# A nanobody against an RNase H domain from Bdellovibrionales

The target is an RNase H type-1 domain-containing protein from Bdellovibrionales, possibly a single domain of it: MVAYTDGASRGNPGPASIGVVIKDSQGEIVYEYARALGNQTNNYAEYSAVKKALELAVANHVTELILRSDSELMIKQMKGEYKVKSESIKQLYRDCDELRKKIKNILFEHVRREHNKRADELANLALDI

The starting binder is a nanobody (VHH): QVQLVETGGGLVQPGGSLRLSCTASGFTVSSYFMNWVRQAPGKGLEWLSGILPRSGRTYYADSVKGRFTISRDNAKNTLYLQMNSLQPDDTAVYFCAKSDDLIFFRVGFDTGEFYWGQGTQVTVSS

Folding the sequences together gives this model.
Amino acid sequence: MVAYTDGASRGNPGPASIGVVIKDSQGEIVYEYARALGNQTNNYAEYSAVKKALELAVANHVTELILRSDSELMIKQMKGEYKVKSESIKQLYRDCDELRKKIKNILFEHVRREHNKRADELANLALDI
Amino acid sequence: QVQLVETGGGLVQPGGSLRLSCTASGFTVSSYFMNWVRQAPGKGLEWLSGILPRSGRTYYADSVKGRFTISRDNAKNTLYLQMNSLQPDDTAVYFCAKSDDLIFFRVGFDTGEFYWGQGTQVTVSS
């Protein structure tokens, strides 16, 4: 399974949202999700999208997951390469860390924005409703 | 209190048509993402169609695109599903569903984040 996540905000902080796309091993989209978050920072939205993708994976008994995002900072933090310093993000980070332990094999990957288009489109759709 | 009541199910021959209705109380259907979802015997939930709040833009799963039409009547606070060219594999319980979130999914991927009606049985058989 491959999850693509995006957090969007119009301002930092500002009106924020998330988009999540889950694809099977054949590249077919099996799940799409979007939600508005109210006023939040961009990084809060990015972590909220990751948390949602992990919740979906755990709930559907996914054992092999690649999680992709265009947020290089968040990906490096989830990989343990950078520390999470913001108090507002630490709880989301802990929630994500607990969820990832329930997945047998998980990999976090940074992707370019052009390879995260559908998740971005979903996040923007949730902002525009 | 939120309530959704589906009606209009029944037995129909292959190639036939049905129109399902979903009457809502406790909220305004035009203010939420409203959906039709079905569950075939022994299978998981399958999202079929949705209609956005305000704009009323509609979305369809590939399995029903061109055959099913979602609509709403705001004066009656009612959601509809017009189903044409029904086939035996359309046999299922059909649910009206309300969501705060935008969710589209295939069979076997369900998080339970919808508010559900009781469902109405549709049986397509000769």

Numbering runs sequentially along each chain and follows no antibody scheme. All structures and binding outcomes here come from computational prediction, and none has been measured in an assay.

The site centres on a target strand running from V30 to R35. The binder's third hypervariable loop, CDR3, lies alongside it, with binder L102, F104 and R106 making backbone hydrogen bonds to target A34, E32 and V30, respectively. On one side, the binder's CDR2 reaches target I129, just beyond the helix carrying L122 and L125. On the other, the later part of CDR3 meets the target helix carrying K52 and N60.

Each variant is made from the best design so far, the incumbent, and compared with it. All substitutions are in the binder.

## The flanks of the CDR3 contact

The first variant combines R57->T, L102->I and D110->R. Binder R57 has no steady contact, L102 rests against target A34, L125 and I129, and D110 grazes target N60. The variant is predicted to bind better and becomes the incumbent.

I102 keeps the leucine's contacts, while R110 lies against target A59 and forms hydrogen bonds involving the backbone with A59 and N60. Those bonds may help, as may the preference of beta-branched isoleucine for an extended backbone, but the contributions cannot be separated.

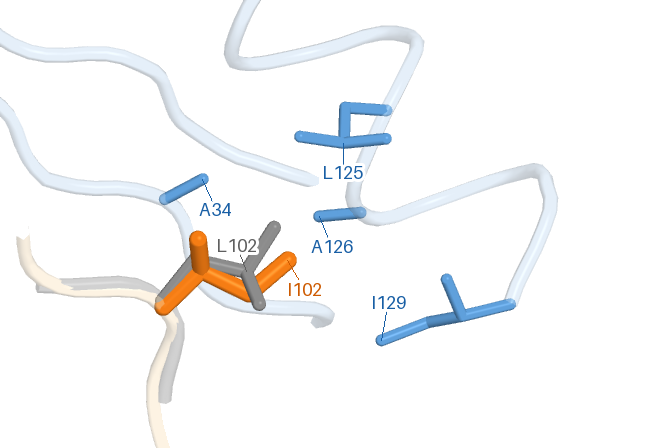
Binder L102->I beside target A34, L125, A126 and I129, with the old side chain in gray, the new one in orange and target residues in blue. In every panel, a dashed line is a polar contact in that particular model; the description keeps to bonds found in a majority of the models.

Next, S31->D in CDR1 and G112->D in CDR3 replace two residues that make no lasting contact with the target. The predicted effect is positive, and both are carried forward. Neither aspartate gains a steady partner, so the contacts do not explain the improvement.

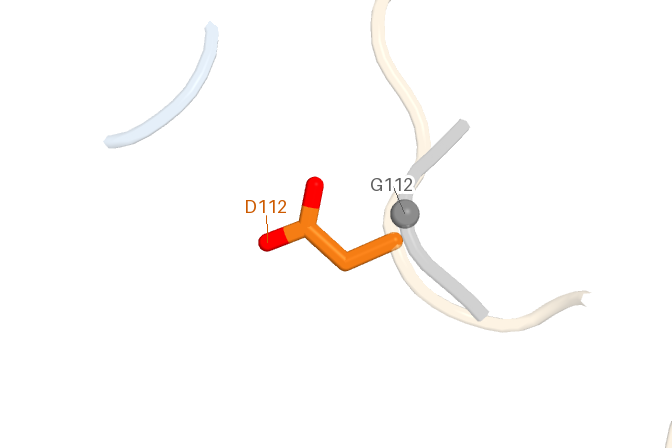
Binder G112->D, with no target residue near enough to be drawn.

## Along the target strand

D101->Y and R106->M alter both ends of the paired segment. Binder D101 hydrogen-bonds to target Y33 and lies against Y33 and R35. R106 has a salt bridge to target E28 as well as its backbone bond to V30. This variant ranks far worse.

Y101 keeps the same neighbours without the hydrogen bond, and M106 only brushes target V30 and Y31. Losing polar anchors at both ends probably loosens the segment, though either loss could dominate.

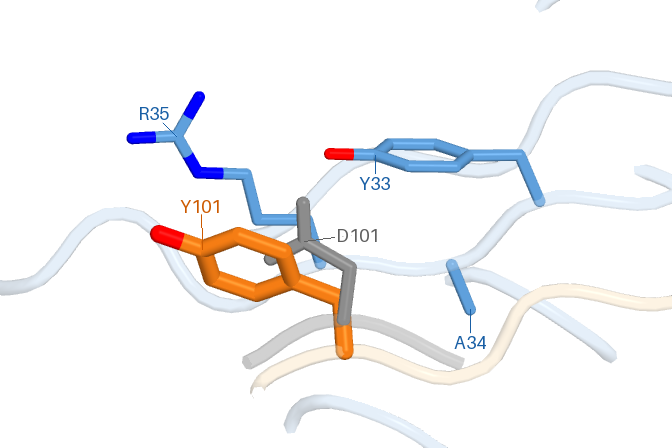
Binder D101->Y beside target Y33, A34 and R35.

Another variant makes R54->E, Y59->L and I103->K. Binder R54 and Y59 lightly touch target I129 and L125, respectively, while I103 sits against target Y31 and Y33. Predicted binding is greatly reduced.

Both light CDR2 contacts disappear, and K103 retains only Y33, although binder L52 gains a contact with target L125. A charged lysine is plausibly a poor replacement for a hydrophobic side chain against two aromatic rings, but the CDR2 changes may also count.

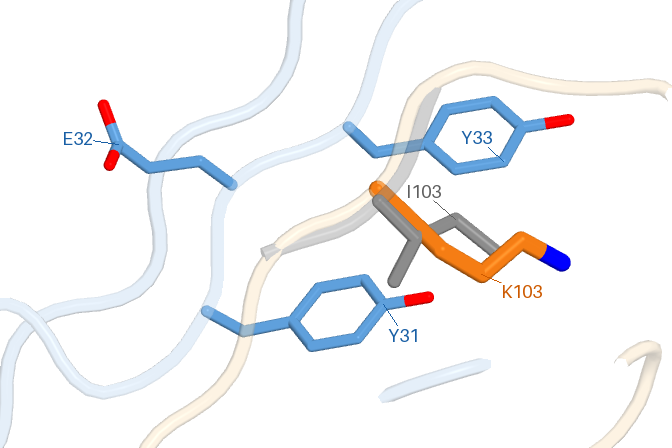
Binder I103->K beside target Y31, E32 and Y33.

## Where CDR3 meets the helices

I102->L, R110->D and D112->G restore three starting residues. In the incumbent, I102 contacts target A34, L125 and I129, R110 has a backbone hydrogen bond to target N60 and a further hydrogen bond to H61, and D112 has no steady partner. The combination is predicted to impair binding.

L102 keeps the same neighbours and G112 remains out of contact. D110 holds N60 but loses H61, and binder F109 loses a contact with target L56. A looser fit against that helix is one possible cause.

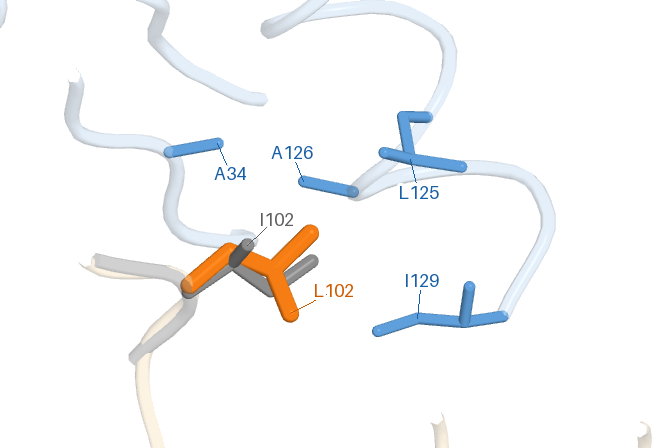
Binder I102->L with target A34, L125, A126 and I129.

I102->L is then paired with R110->P, again changing the residue beside target L125 and the one bonded to N60 and H61. The variant ranks worse than the incumbent.

L102 preserves its contacts, while P110 rests on N60 without either hydrogen bond, and binder F109 again leaves target L56. Proline has no backbone NH and restricts loop shape, which may contribute, although the leucine could share responsibility.

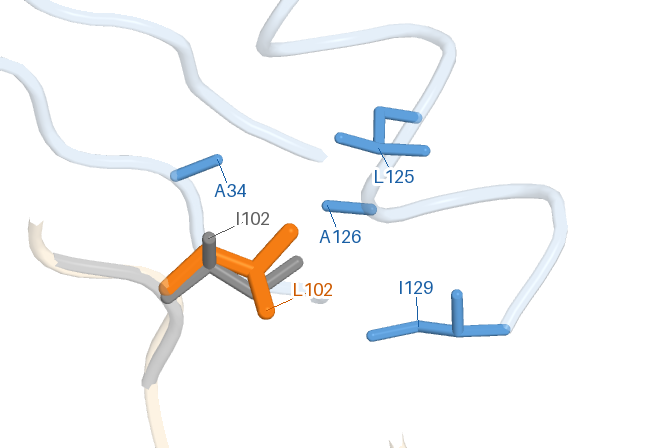
Binder I102->L near target A34, L125, A126 and I129.

## The paired segment and its surroundings

I103->M and F104->Y change the middle of the paired segment. Binder I103 lies against target Y31 and Y33, and F104 both touches target E32 and bonds to its backbone. The predicted effect is strongly negative.

The binder can no longer be placed reliably, so its new contacts are unknown. Both changes look conservative, which suggests that this stretch is sensitive to a more flexible side chain, an added hydroxyl, or both.

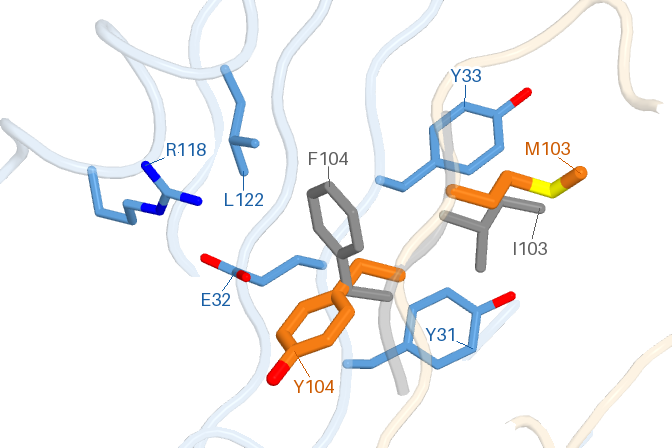
Binder I103->M and F104->Y with target Y31, E32, Y33, R118 and L122.

Y59->V and F104->N replace two aromatic residues, one skimming target L125 and the other paired with E32. This variant is predicted to bind far worse.

V59 has no steady contact, and N104 only grazes target Y31 and E32, with the backbone bond gone. The phenyl ring may help seat the main chain for pairing: even a backbone hydrogen bond can depend on the side chain.

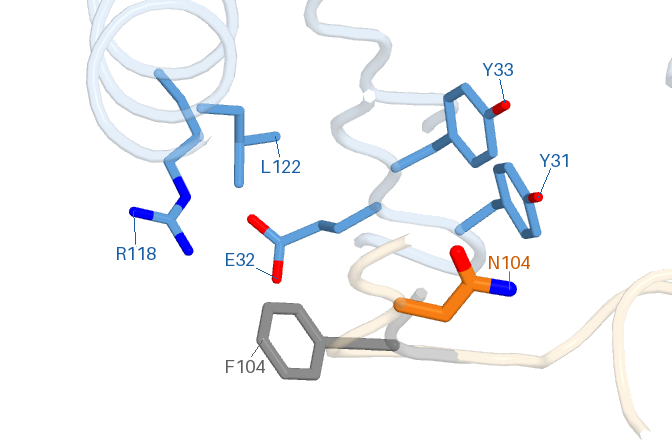
Binder F104->N with target Y31, E32, Y33, R118 and L122.

With I102->M and R110->Q, the substitutions fall on the contact with target A34, L125 and I129 and on the bonds to N60 and H61. Predicted binding is sharply reduced.

M102 keeps the same partners, and Q110 keeps N60 but loses H61. So modest a change in contacts hardly explains the size of the drop. Flexible methionine may hold the segment less firmly than isoleucine does.

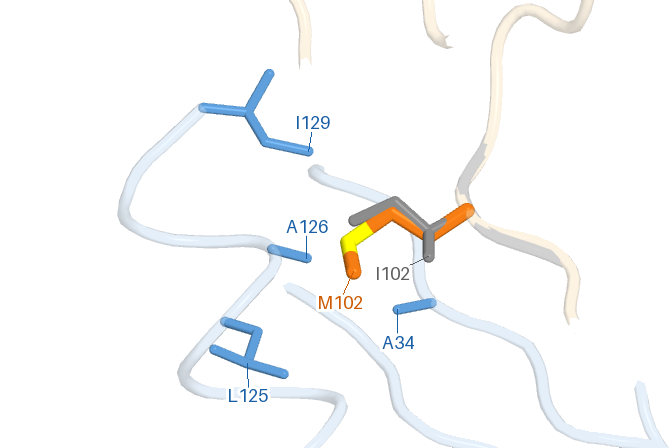
Binder I102->M beside target A34, L125, A126 and I129.

The next variant carries I102->L, I103->P and R110->D. The outgoing residues contact, in turn, the target's A34, L125 and I129 patch, its Y31 and Y33 rings, and N60 and H61. It ranks far worse.

No dependable binding arrangement emerges. Proline is a likely contributor because it fits poorly within a paired strand, but it is not tested alone.

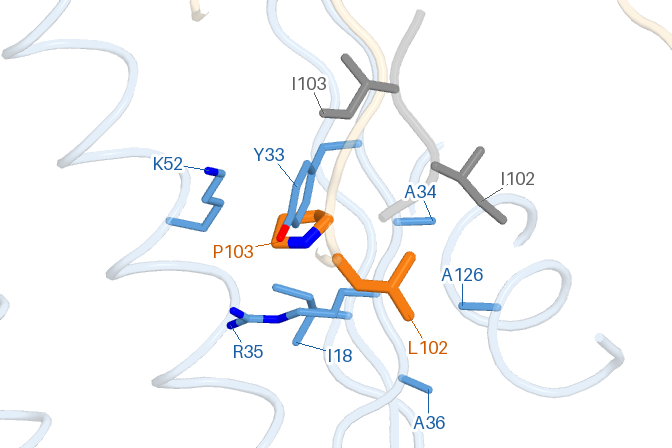
Binder I102->L and I103->P, laid onto the earlier design's pose, with target residues including Y33, A34, R35 and K52.

F104->N and F105->M replace adjacent phenylalanines that lie against target E32 and Y31, respectively. Together they are predicted to impair binding severely. The binder's position becomes uncertain, which fits a role for F104 in seating the loop while leaving the share of F105 unresolved.

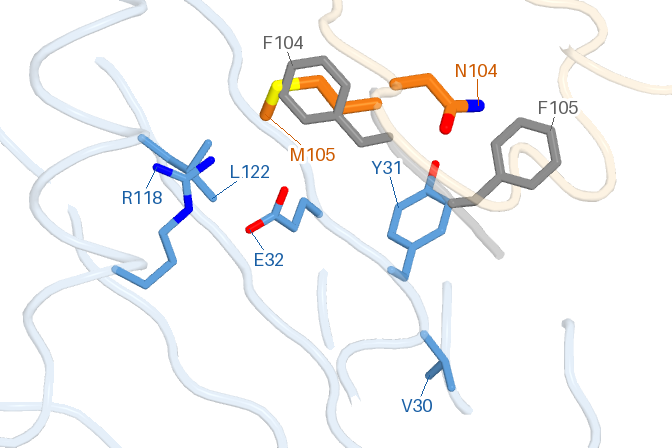
Binder F104->N and F105->M with target V30, Y31, E32, R118 and L122.

## Around the rim and across the strand

D100->K and R110->D reverse two CDR3 charges in opposite directions. Binder D100 has no steady contact, while R110 bonds to target N60 and H61. Predicted binding is essentially unchanged, and the incumbent stays.

K100 finds no partner, and D110 keeps only the backbone bond to N60. The H61 bond therefore seems dispensable, unless K100 compensates, perhaps by preserving net charge. This cautions against blaming position 110 alone for the earlier losses.

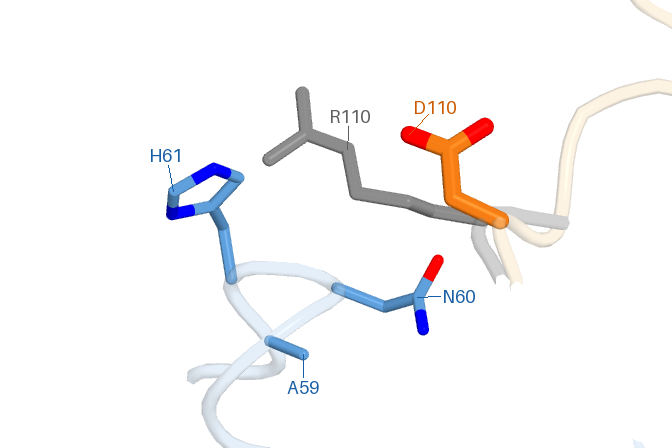
Binder R110->D beside target A59, N60 and H61.

P53->M and F104->N alter a CDR2 proline resting on target I129 and the phenylalanine paired with E32. The variant is predicted to bind much worse.

Its placement is too uncertain for contacts to be read. Every variant that replaces F104 has fared badly, pointing to that ring as a common cause, although each also carries another substitution.

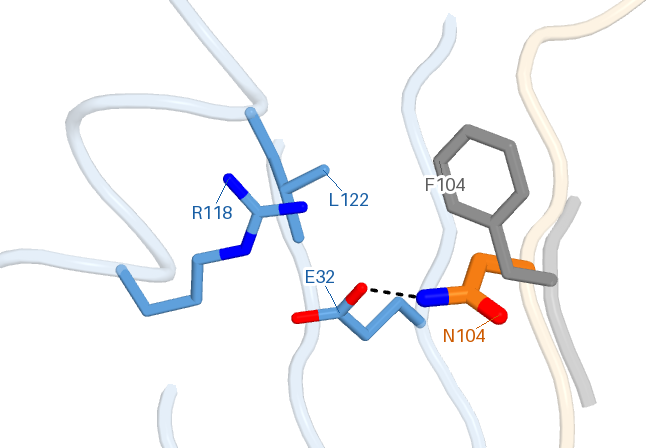
Binder F104->N with target E32, R118 and L122.

F33->W in CDR1 comes with T111->V in CDR3. Binder F33 has no steady target contact, while T111 touches target Y31 and hydrogen-bonds to it. Predicted binding is improved, making this variant the incumbent.

W33 also stays out of contact. V111 lies against Y31 without the hydrogen bond, and binder F109 loses target L56, so that contact is evidently not required and is a weak explanation for earlier losses. Valine is shaped like threonine but nonpolar, which may suit the tyrosine ring. An indirect effect of W33 is also possible.

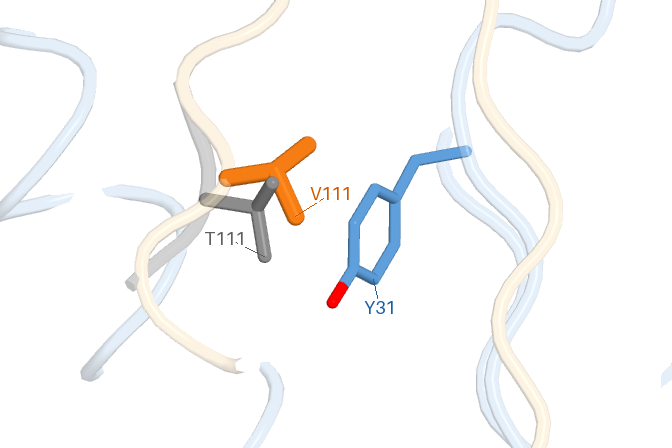
Binder T111->V beside target Y31.

R54->L and I102->L put leucine at two positions near the target's C-terminus. Binder R54 just reaches target I129, and I102 contacts A34, L125 and I129. The pair ranks far worse than the new incumbent.

L54 has no steady contact and L102 keeps the usual partners, but binder P53 loses target I129 and binder F109 loses target M1. Losses on both sides of the site suggest a shift in the binder's seating, which either substitution could cause.

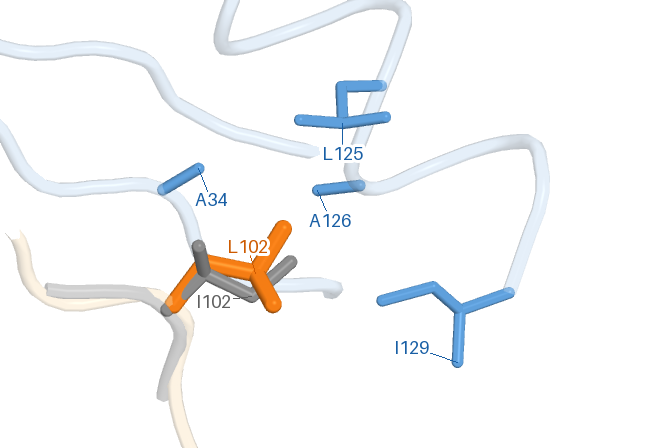
Binder I102->L alongside target A34, L125, A126 and I129.

## The interface as a whole

The best design overall carries S31->D, F33->W, R57->T, L102->I, D110->R, T111->V and G112->D: QVQLVETGGGLVQPGGSLRLSCTASGFTVSDYWMNWVRQAPGKGLEWLSGILPRSGTTYYADSVKGRFTISRDNAKNTLYLQMNSLQPDDTAVYFCAKSDDIIFFRVGFRVDEFYWGQGTQVTVSS

It is predicted to bind far better than the starting nanobody, and its interface is modelled with confidence.

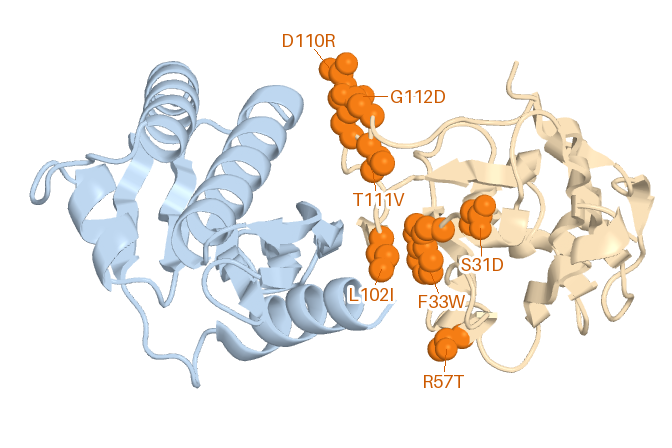
The whole final complex, with the target in pale blue, the binder in pale orange and side chains that differ from the start as orange spheres.

The predictions favor a CDR3 that pairs its backbone with target A34, E32 and V30 through binder positions 102, 104 and 106. Side-chain preferences are inferred from grouped substitutions. They point to a hydrogen-bonding aspartate at 101 for target Y33, isoleucine at 102 for the L125 and I129 patch, isoleucine at 103 for the two tyrosines, phenylalanine at 104 and arginine at 106.

Around that core, the favored design keeps P53 against target I129 and F109 against target M1, I22, V30, Y31 and N60. A small nonpolar V111 meets target Y31, while E113 hydrogen-bonds to that tyrosine and forms a salt bridge with target K52. Position 110 appears more tolerant, provided its backbone bond to N60 survives.

The predictions argue against leucine or methionine at 102, against lysine, methionine or proline at 103, against tyrosine or asparagine at 104, and against removing the charges at 101 and 106 together. They also favor leaving R54 in place, light as its contact is.